# Fitting an antibody to a bacterial SCP2 domain

A phenylalanine set among methionines marks this site on a bacterial SCP2 domain-containing protein. The binder is an antibody Fv. All structures and binding outcomes here are computed, and none has been checked by experiment.

Target sequence: MSLKELFAGLQEKINSDPSKIAGIAATYQFCLSGEGGGDYNVVFADGTGQVNEGLADNANITIRMEAVDFLDLTTGKLDAMGAFMTGKLKVEGDMSLAMRLQGLLG

Starting binder: VH: QVQLVQSGAEVKKPGSSVKVSCKASGYTGTRLLISWVRQAPGQGLEYLGIILIKYGTTNYNEKFKGRVTITADKSTSTAYMELSSLRSEDTAVYYCARDEVDPEYLSYGIEVWGQGTMVTVSS VL: DVVMTQSPLSLPVTLGQPASISCRSSQSFHHSNGNINLYWFQQRPGQSPRRLIYKGSNRDSGVPDRFSGSGSGTDFTLKISRVEAEDVGVYYCMQQVQAHQTFGQGTKLEIK

Here is the predicted structure of the unmutated complex.
């Protein structure tokens, strides 16, 4: 599965079940490095979410990982707390939003 | 209440390896983190690495990456630290320590220390 | 990497007098929830370290109330209101950022 496919699927999941993002008002920036990497952002506002390619202005939280590790995170092969504790997952900005990442992607 | 018991003192020759064990007892939590810290004679504390026992996930101090290996046996709640290619400068007391974890706030830090294991490297 | 700087490195104190140990971090690490990842340990002669203060200002179980921790941002202090003979030892501050533990150089407290 490519990152492009993963984020397209995320957009479809958001569109089909808005209850999963209820109460979220934030912009998540994903900076995913290495083979198959890229930048994506997700803007949550007004009970909706929009997935975009590239860098957002004024992200509330930025997640930095290698793309292969991010794919492992989303498939459950990599534990989120373990990834943070080992530095595979780097978080910049509002750390309280990081815990909501699991509910948004899983 | 949590206790960490380490293996006994070791005397090693330069170029060899040492493996120190650390057994946790009285642990009742959901995540067991064991870190390793050393102290050369008359010196301060120096971080070596950490392991999350359930998943075997590790982090190493870059200074020691390539020479230090941290492993675990989750069935016995035991962590191991192996240091290879020993030099006289590696003479130190090696401590294990249990980190407390608060995953909700991405917060952790040392709660309890082991008794220490003296490793002497001499020709 | 975070650098932790303690002062003083040597602290001779008259029995019964106050003592103060400073710890400065090269980097502030605070969550929006106010959490402080700053710890103090005491190492008595010939012993392993023991936790005194966790998360900036919380005394560990069994630590006398003459010990207190304070500070925020990059600047932290451990205070002993009245030094007793049993307080002899080396005191370390520590900050932990994404697994990596960074210790201050230590402060040796002794009775003069």
């Amino acid at each position: 599965m490519s990152l492009k496919e993963l984020f397209a699927g995320l957009q479809e999941k958001i569109n089909s079940d808005p209850s999963k993002i209820a109460g979220i008002a934030a912009t998540y920036q994903f900076c995913l490095s290495g083979e198959g990497g890229g930048d994506y952002n997700v803007v949550f506002a007004d009970g909706t979410g929009q997935v975009n390619e590239g860098l957002a202005d004024n992200a509330n939280i930025t997640i930095r990982m290698e793309a292969v590790d991010f794919l492992d995170l989303t498939t459950g092969k990599l534990d989120a707390m373990g990834a943070f504790m080992t530095g595979k997952l780097k978080v910049e900005g509002d750390m309280s939003l990081a815990m909501r990442l699991q509910g948004l992607l899983g | 209440q949590v206790q960490l018991v380490q293996s006994g003192a070791e005397v090693k020759k330069p170029g060899s390896s040492v493996k120190v064990s650390c057994k946790a007892s009285g642990y009742t939590g959901t995540r067991l983190l064991i870190s390793w810290v050393r102290q050369a004679p008359g010196q301060g504390l120096e971080y070596l690495g950490i392991i999350l026992i359930k998943y075997g996930t590790t982090n190493y101090n870059e200074k020691f990456k390539g020479r230090v290996t941290i492993t675990a046996d989750k069935s016995t709640s035991t962590a191991y630290m192996e240091l290879s290619s020993l030099r006289s400068e590696d003479t130190a007391v090696y401590y294990c320590a249990r980190d407390e974890v608060d995953p909700e706030y991405l917060s952790y830090g040392i709660e309890v220390w082991g008794q220490g294991t003296m490793v002497t490297v001499s020709s | 990497d975070v650098v932790m700087t303690q002062s003083p490195l040597s602290l001779p104190v008259t029995l019964g007098q106050p003592a103060s140990i400073s710890c400065r971090s090269s980097q502030s690490f605070h969550h929006s929830n106010g959490n402080i990842n700053l710890y103090w340990f005491q190492q008595r002669p010939g012993q392993s370290p023991r936790r005194l203060i966790y998360k900036g200002s919380n005394r560990d179980s069994g630590v006398p109330d003459r010990f207190s921790g304070s500070g925020s941002g990059t600047d932290f202090t451990l205070k002993i209101s009245r030094v007793e003979a049993e307080d002899v030892g080396v005191y370390y501050c520590m900050q932990q950022v994404q697994a990596h533990q960074t210790f201050g150089q230590g402060t040796k407290l002794e009775i003069k």

H: and L: mark the binder's heavy and light chains, each numbered sequentially. Residues without a prefix belong to the target. Each step mutates the baseline, the best design so far, and is compared with it.

## Step 1: H:Tyr55Met and L:Gln98Gly

Q: H:Tyr55 rests against Asp79, while L:Gln98 touches Phe84 and hydrogen-bonds to the backbones of Phe84 and Leu89. Is the variant predicted to bind more strongly?

A: No, it appears to bind far more weakly, and the start remains the baseline. No reliable pose emerges. Glycine cannot make glutamine's side-chain hydrogen bonds, though either mutation could be responsible.

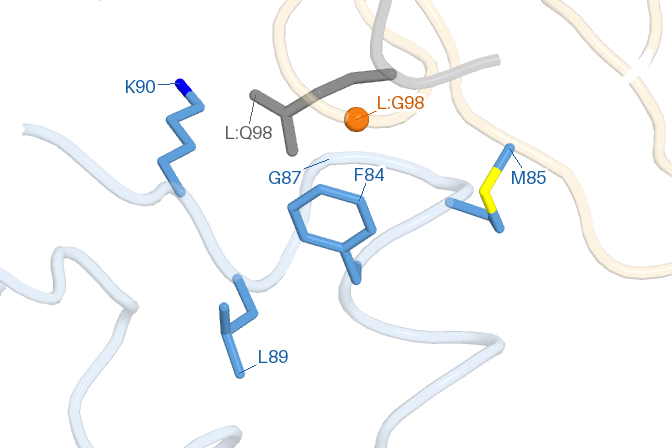
L:Gln98Gly near Phe84 and Leu89, with the old side chain gray, the new residue orange and target residues blue. The close-ups each come from a single predicted structure, whose polar contacts are dashed; only those that persist from model to model count as bonds in the text.

## Step 2: H:Thr57Ser and L:Ala99Ser

Q: H:Thr57 contacts Gly82 and Thr86, and L:Ala99 grazes Met85. Would two serines change predicted binding?

A: Yes, it weakens, so both are dropped. The pose is uncertain, but both positions lose nonpolar character, which this helix may prefer.

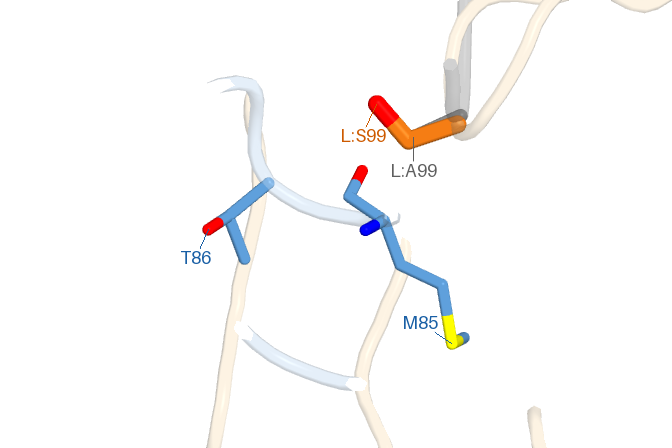
L:Ala99Ser near Met85 and Thr86, overlaid on the baseline pose.

## Step 3: H:Thr57Gly and L:Ser32Thr

Q: H:Thr57 meets Gly82 and Thr86, whereas L:Ser32 has no regular partner. Is predicted binding diminished in this variant?

A: Yes, greatly, and the baseline stays. The binder cannot be placed reliably. Both variants that trim H:Thr57 fare worse, hinting that its packing matters, although each carries a second mutation.

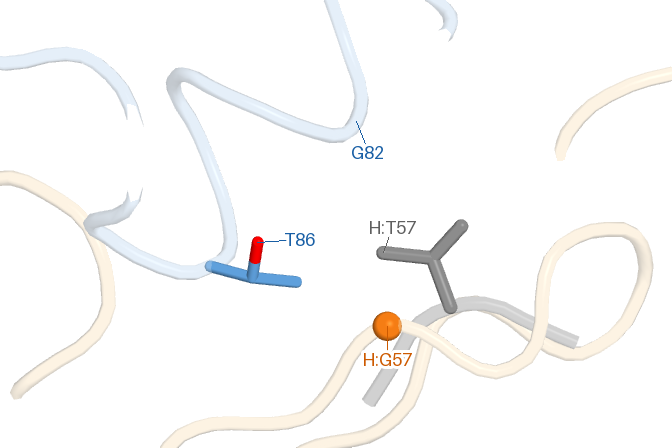
H:Thr57Gly beside Gly82 and Thr86.

## Step 4: H:Asp102Trp and H:Glu104Ile

Q: Neither of these CDR-H3 acids touches the target consistently. Please excuse the basic question, but what do hydrophobic replacements do to predicted affinity?

A: They reduce it and are set aside. With no dependable pose, the contacts offer no explanation.

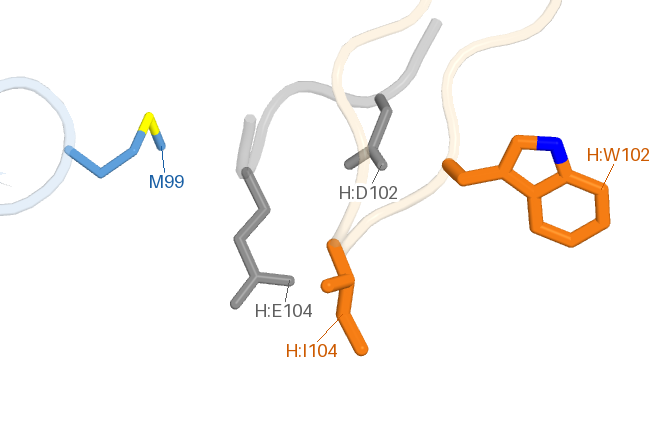
H:Asp102Trp and H:Glu104Ile with Met99, overlaid on the baseline pose.

## Step 5: H:Val101Leu and H:Pro103Ala

Q: H:Val101 has no stable contact, and H:Pro103 leans on Met81. Is this variant predicted to bind more strongly?

A: No, it appears weaker and is not kept. Its placement is unclear, but losing proline's rigid ring may loosen CDR-H3.

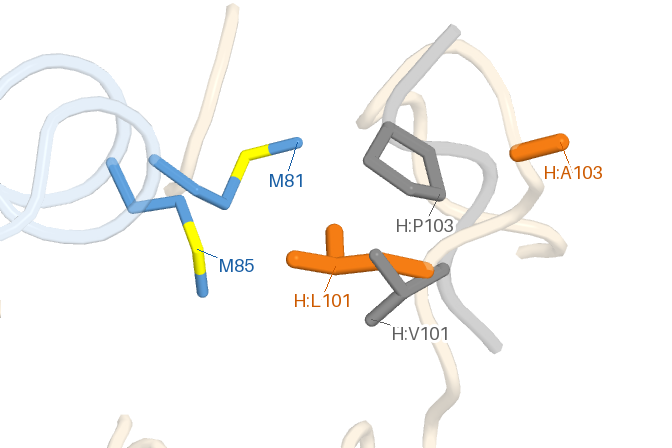
H:Val101Leu and H:Pro103Ala near Met81 and Met85, overlaid on the baseline pose.

## Step 6: H:Leu52His and L:Ala99Trp

Q: H:Leu52 lies against Met85, which L:Ala99 only brushes. Would these mutations leave the binder binding any differently?

A: Yes, far more weakly by prediction, so the baseline holds. No pose is trustworthy. Polar histidine may suit the methionine poorly, or tryptophan may lack room.

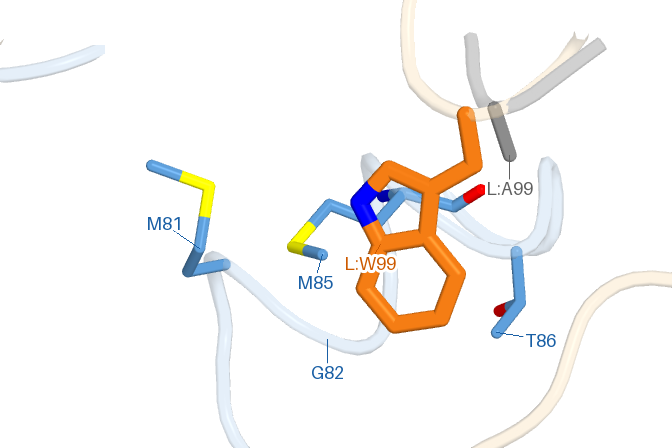
L:Ala99Trp near Met85 and Thr86, overlaid on the baseline pose.

## Step 7: H:Pro103Leu and L:His31Phe

Q: H:Pro103 touches Met81, and L:His31 makes no lasting contact. Is modelled binding diminished?

A: No, it is about the same, and the baseline is retained. H:Leu103 still meets Met81, suggesting that proline is not essential. L:Phe31 reaches Met95 and Ser96, but the added contacts bring no clear net gain.

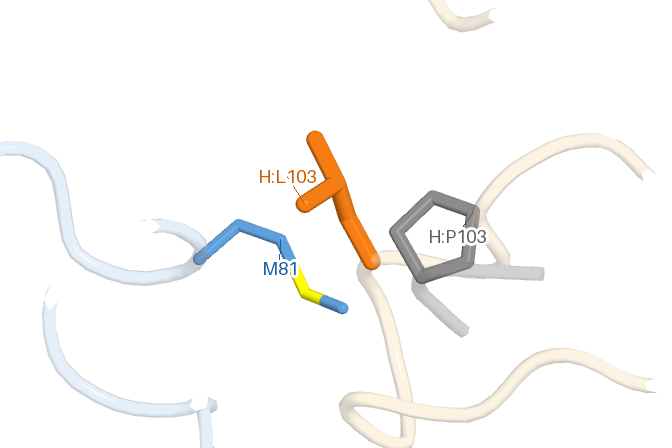
H:Pro103Leu beside Met81.

## Step 8: H:Tyr55Lys and H:Leu106Trp

Q: H:Tyr55 contacts Asp79, while H:Leu106 sits against Met81, Phe84 and Met95. What does this pair do to predicted affinity?

A: It raises it, and the variant becomes the baseline. H:Trp106 keeps leucine's partners and adds Ala80, Ala98 and Met99, while H:Lys55 finds no consistent partner. The pose shifts: L:His30 meets Asp94 and forms a backbone-to-backbone hydrogen bond with Met95, L:Ser32 bonds to Ser96, and H:Arg31 leaves Met81. The broad indole plausibly fills the hydrophobic space between two helices better, though its effect is not isolated.

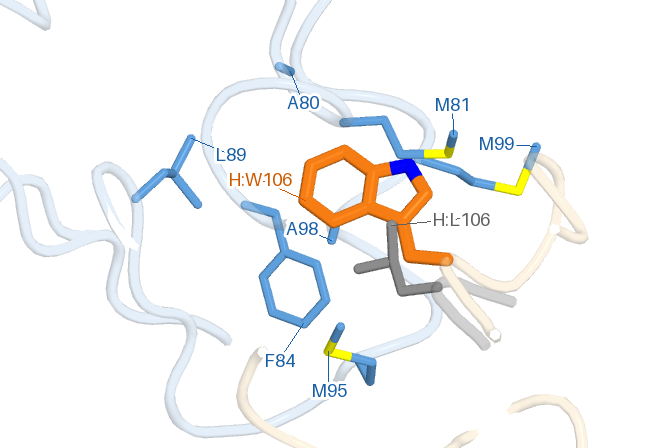
H:Leu106Trp among Ala80, Met81, Phe84, Met95, Ala98 and Met99.

## Step 9: H:Tyr108Trp and L:Gln96Ser

Q: H:Tyr108 now rests on Phe84 and Met85, and L:Gln96 skims Phe84. Is the variant predicted to bind more strongly?

A: Yes, it appears to, and both mutations carry forward. H:Trp108 adds Met81, while L:Ser96 still only skims Phe84. Elsewhere, H:Trp106 gains Val91, L:His31 gains Ser96 and L:Val97 gains Met95. Hydrogen bonds from L:Ser32 to Ser96 and from L:Gln98 to the Val91 backbone disappear, so wider nonpolar packing may outweigh their loss.

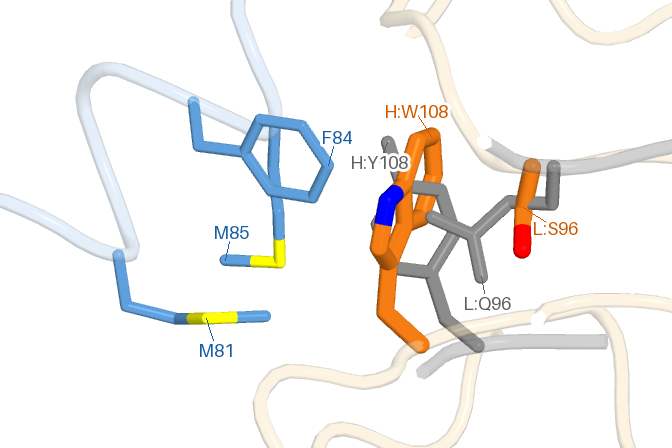
H:Tyr108Trp and L:Gln96Ser with Met81, Phe84 and Met85.

## Step 10: H:Trp108Val and L:Asn37Met

Q: H:Trp108 spans Met81, Phe84 and Met85, and L:Asn37 just reaches Phe84. Would this pair alter predicted binding?

A: Yes, it becomes far weaker, and the pair is dropped. H:Val108 misses Met81, and L:Met37 has no stable partner. H:Val101 also loses Met81, and L:His30 releases Asp94 and Met95. New heavy-chain contacts with Met85 and Thr86 do not compensate, and valine is probably too small here.

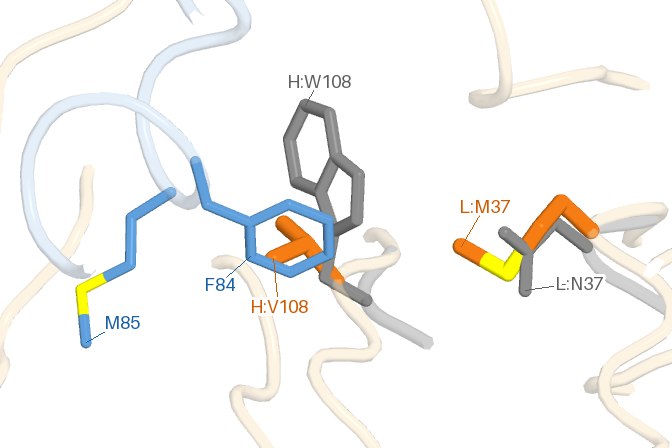
H:Trp108Val and L:Asn37Met near Phe84 and Met85, with the old binder overlaid on the new pose.

## Step 11: H:Val101Ile and L:Ser32Arg

Q: H:Val101 now touches Met81 and Met85, and L:Ser32 hydrogen-bonds to Asp94 through both backbone and side chain. Is predicted binding diminished?

A: Yes, sharply, so the baseline stands. The pose is unresolved. Arginine might seem a natural partner for aspartate, but it may be too long for serine's place. Isoleucine could also crowd the methionines.

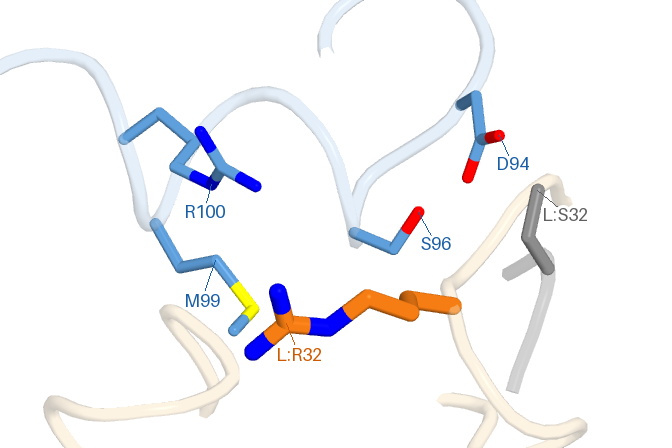
L:Ser32Arg near Asp94, Ser96 and Arg100, overlaid on the baseline pose.

## Step 12: L:Ser32Thr and L:Ser96Ala

Q: L:Ser32 bonds to Asp94, and L:Ser96 grazes Phe84. What do these conservative mutations do to computed affinity?

A: They reduce it greatly, and neither is kept. L:Thr32 bonds to Asp94 and the target's Ser96, with its backbone bond moving to the latter. L:Val97 loses Met95, and L:Ala99 loses Thr86. The light chain may sit less snugly, but these changes hardly explain so large a drop.

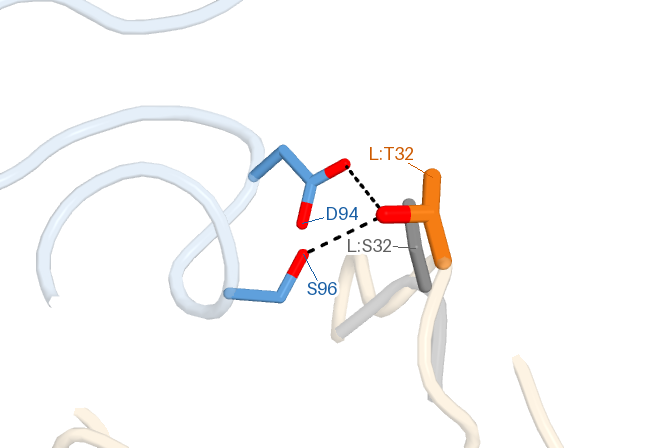
L:Ser32Thr beside the target's Asp94 and Ser96.

## Step 13: H:Leu33Ile and H:Glu104Met

Q: H:Leu33 in CDR-H1 contacts Met85, and H:Glu104 brushes Met99. Is this variant expected to bind more strongly?

A: Yes, it appears stronger and becomes the baseline. Both new residues keep the old contacts, while H:Leu52 gains Gly82 and Met85, and L:Ser32 regains its bond to Ser96. Isoleucine's branching may help its neighbours settle, or removing a charge near Met99 may help.

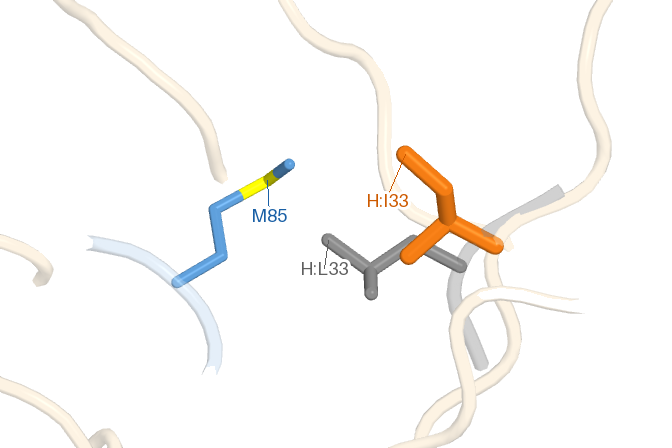
H:Leu33Ile beside Met85.

## Step 14: H:Trp106Leu and H:Trp108Tyr

Q: H:Trp106 touches Ala80, Met81, Phe84, Val91, Met95 and Ala98, while H:Trp108 covers Met81, Phe84 and Met85. Would restoring the starting residues change predicted binding?

A: Yes, it weakens, so the tryptophans stay. Leucine trades Ala80 for Met99, and tyrosine keeps the same partners. H:Leu52 loses Thr86, and L:Val97 loses Met95. Smaller side chains can evidently reach similar residues, but probably bury less surface.

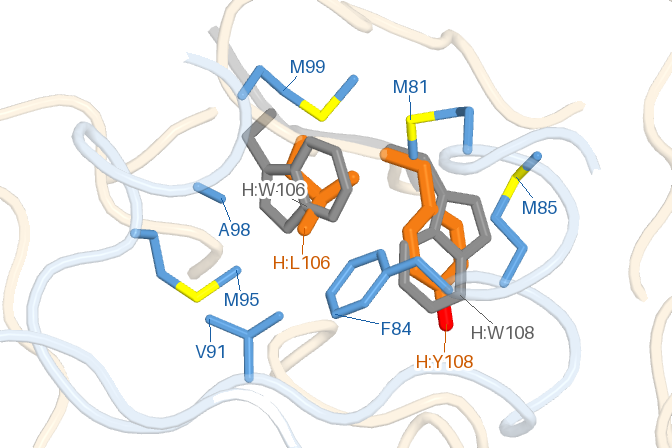
H:Trp106Leu and H:Trp108Tyr among Met81, Phe84, Met85 and Met95.

## Step 15: H:Thr58Glu and L:Gln98Tyr

Q: H:Thr58 lightly touches Thr86, and L:Gln98 now only grazes Lys90. Is modelled binding diminished?

A: Yes, severely, and the baseline is unchanged. H:Glu58 has no regular partner, while L:Tyr98 settles against Met95. H:Trp106 loses Val91, and L:Ala99 loses Thr86. The new ring may disturb nearby packing, though the added charge could also contribute.

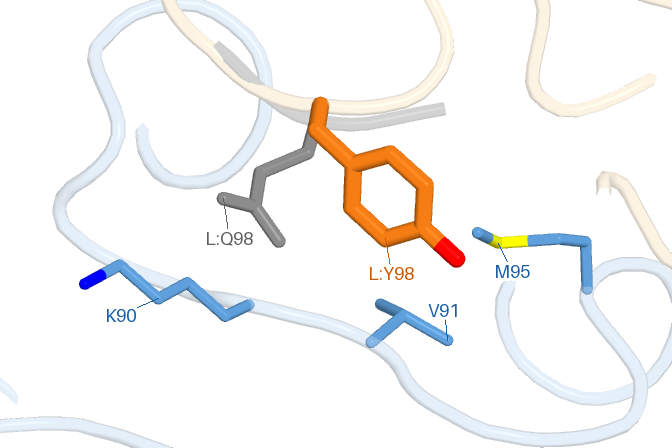
L:Gln98Tyr near Lys90, Val91 and Met95.

## Step 16: H:Ile33Phe and H:Met104Glu

Q: H:Ile33 rests on Met85, and H:Met104 skims Met99. What do these mutations do to predicted affinity?

A: They reduce it and are dropped. Both positions keep their partners, but H:Leu52 loses Gly82, Met85 and Thr86. Phenylalanine may push that leucine aside, and the restored charge may carry its own cost.

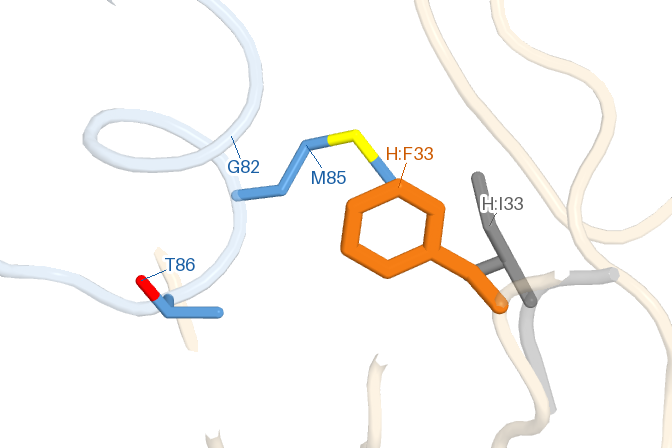
H:Ile33Phe with Gly82, Met85 and Thr86.

## What this target wants

The best design is the step 13 variant, predicted to bind far better than the start and modelled with a confident interface. It carries H:Leu33Ile, H:Tyr55Lys, H:Glu104Met, H:Leu106Trp, H:Tyr108Trp and L:Gln96Ser.

Final binder: VH: QVQLVQSGAEVKKPGSSVKVSCKASGYTGTRLIISWVRQAPGQGLEYLGIILIKKGTTNYNEKFKGRVTITADKSTSTAYMELSSLRSEDTAVYYCARDEVDPMYWSWGIEVWGQGTMVTVSS VL: DVVMTQSPLSLPVTLGQPASISCRSSQSFHHSNGNINLYWFQQRPGQSPRRLIYKGSNRDSGVPDRFSGSGSGTDFTLKISRVEAEDVGVYYCMQSVQAHQTFGQGTKLEIK

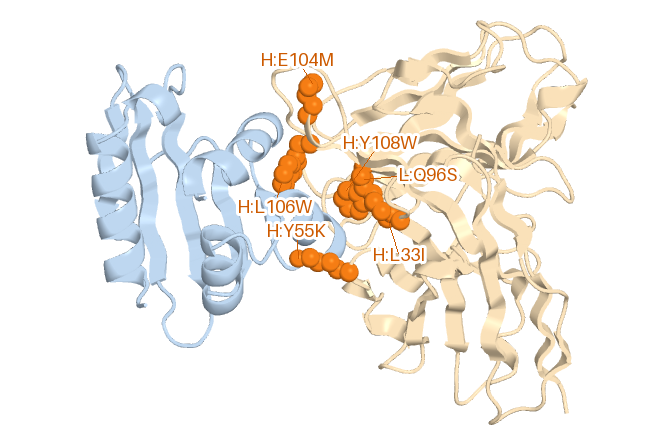
The final complex, with the target pale blue, the binder pale orange and side chains that differ from the start as orange spheres.

The predictions favor large aromatics at the centre: H:Trp106 and H:Trp108 share Met81 and Phe84, extending to Met95 and Met85 respectively. Around them, they favor moderate side chains, with H:Ile33, H:Leu52 and H:Val101 against Met85, and H:Thr57 and L:Ala99 against Thr86. At the polar edge, they favor small L:Ser32 bonding to Asp94 and Ser96, alongside bonds from L:His30 and H:Lys55 to the backbones of Met95 and Lys77.

Because the mutations come in pairs, single-position lessons remain inferences. The predictions generally disfavor shrinking the tryptophans or H:Thr57, making H:Leu52 polar, enlarging H:Ile33, L:Ser32 or L:Ala99, and replacing L:Gln98 with glycine or tyrosine.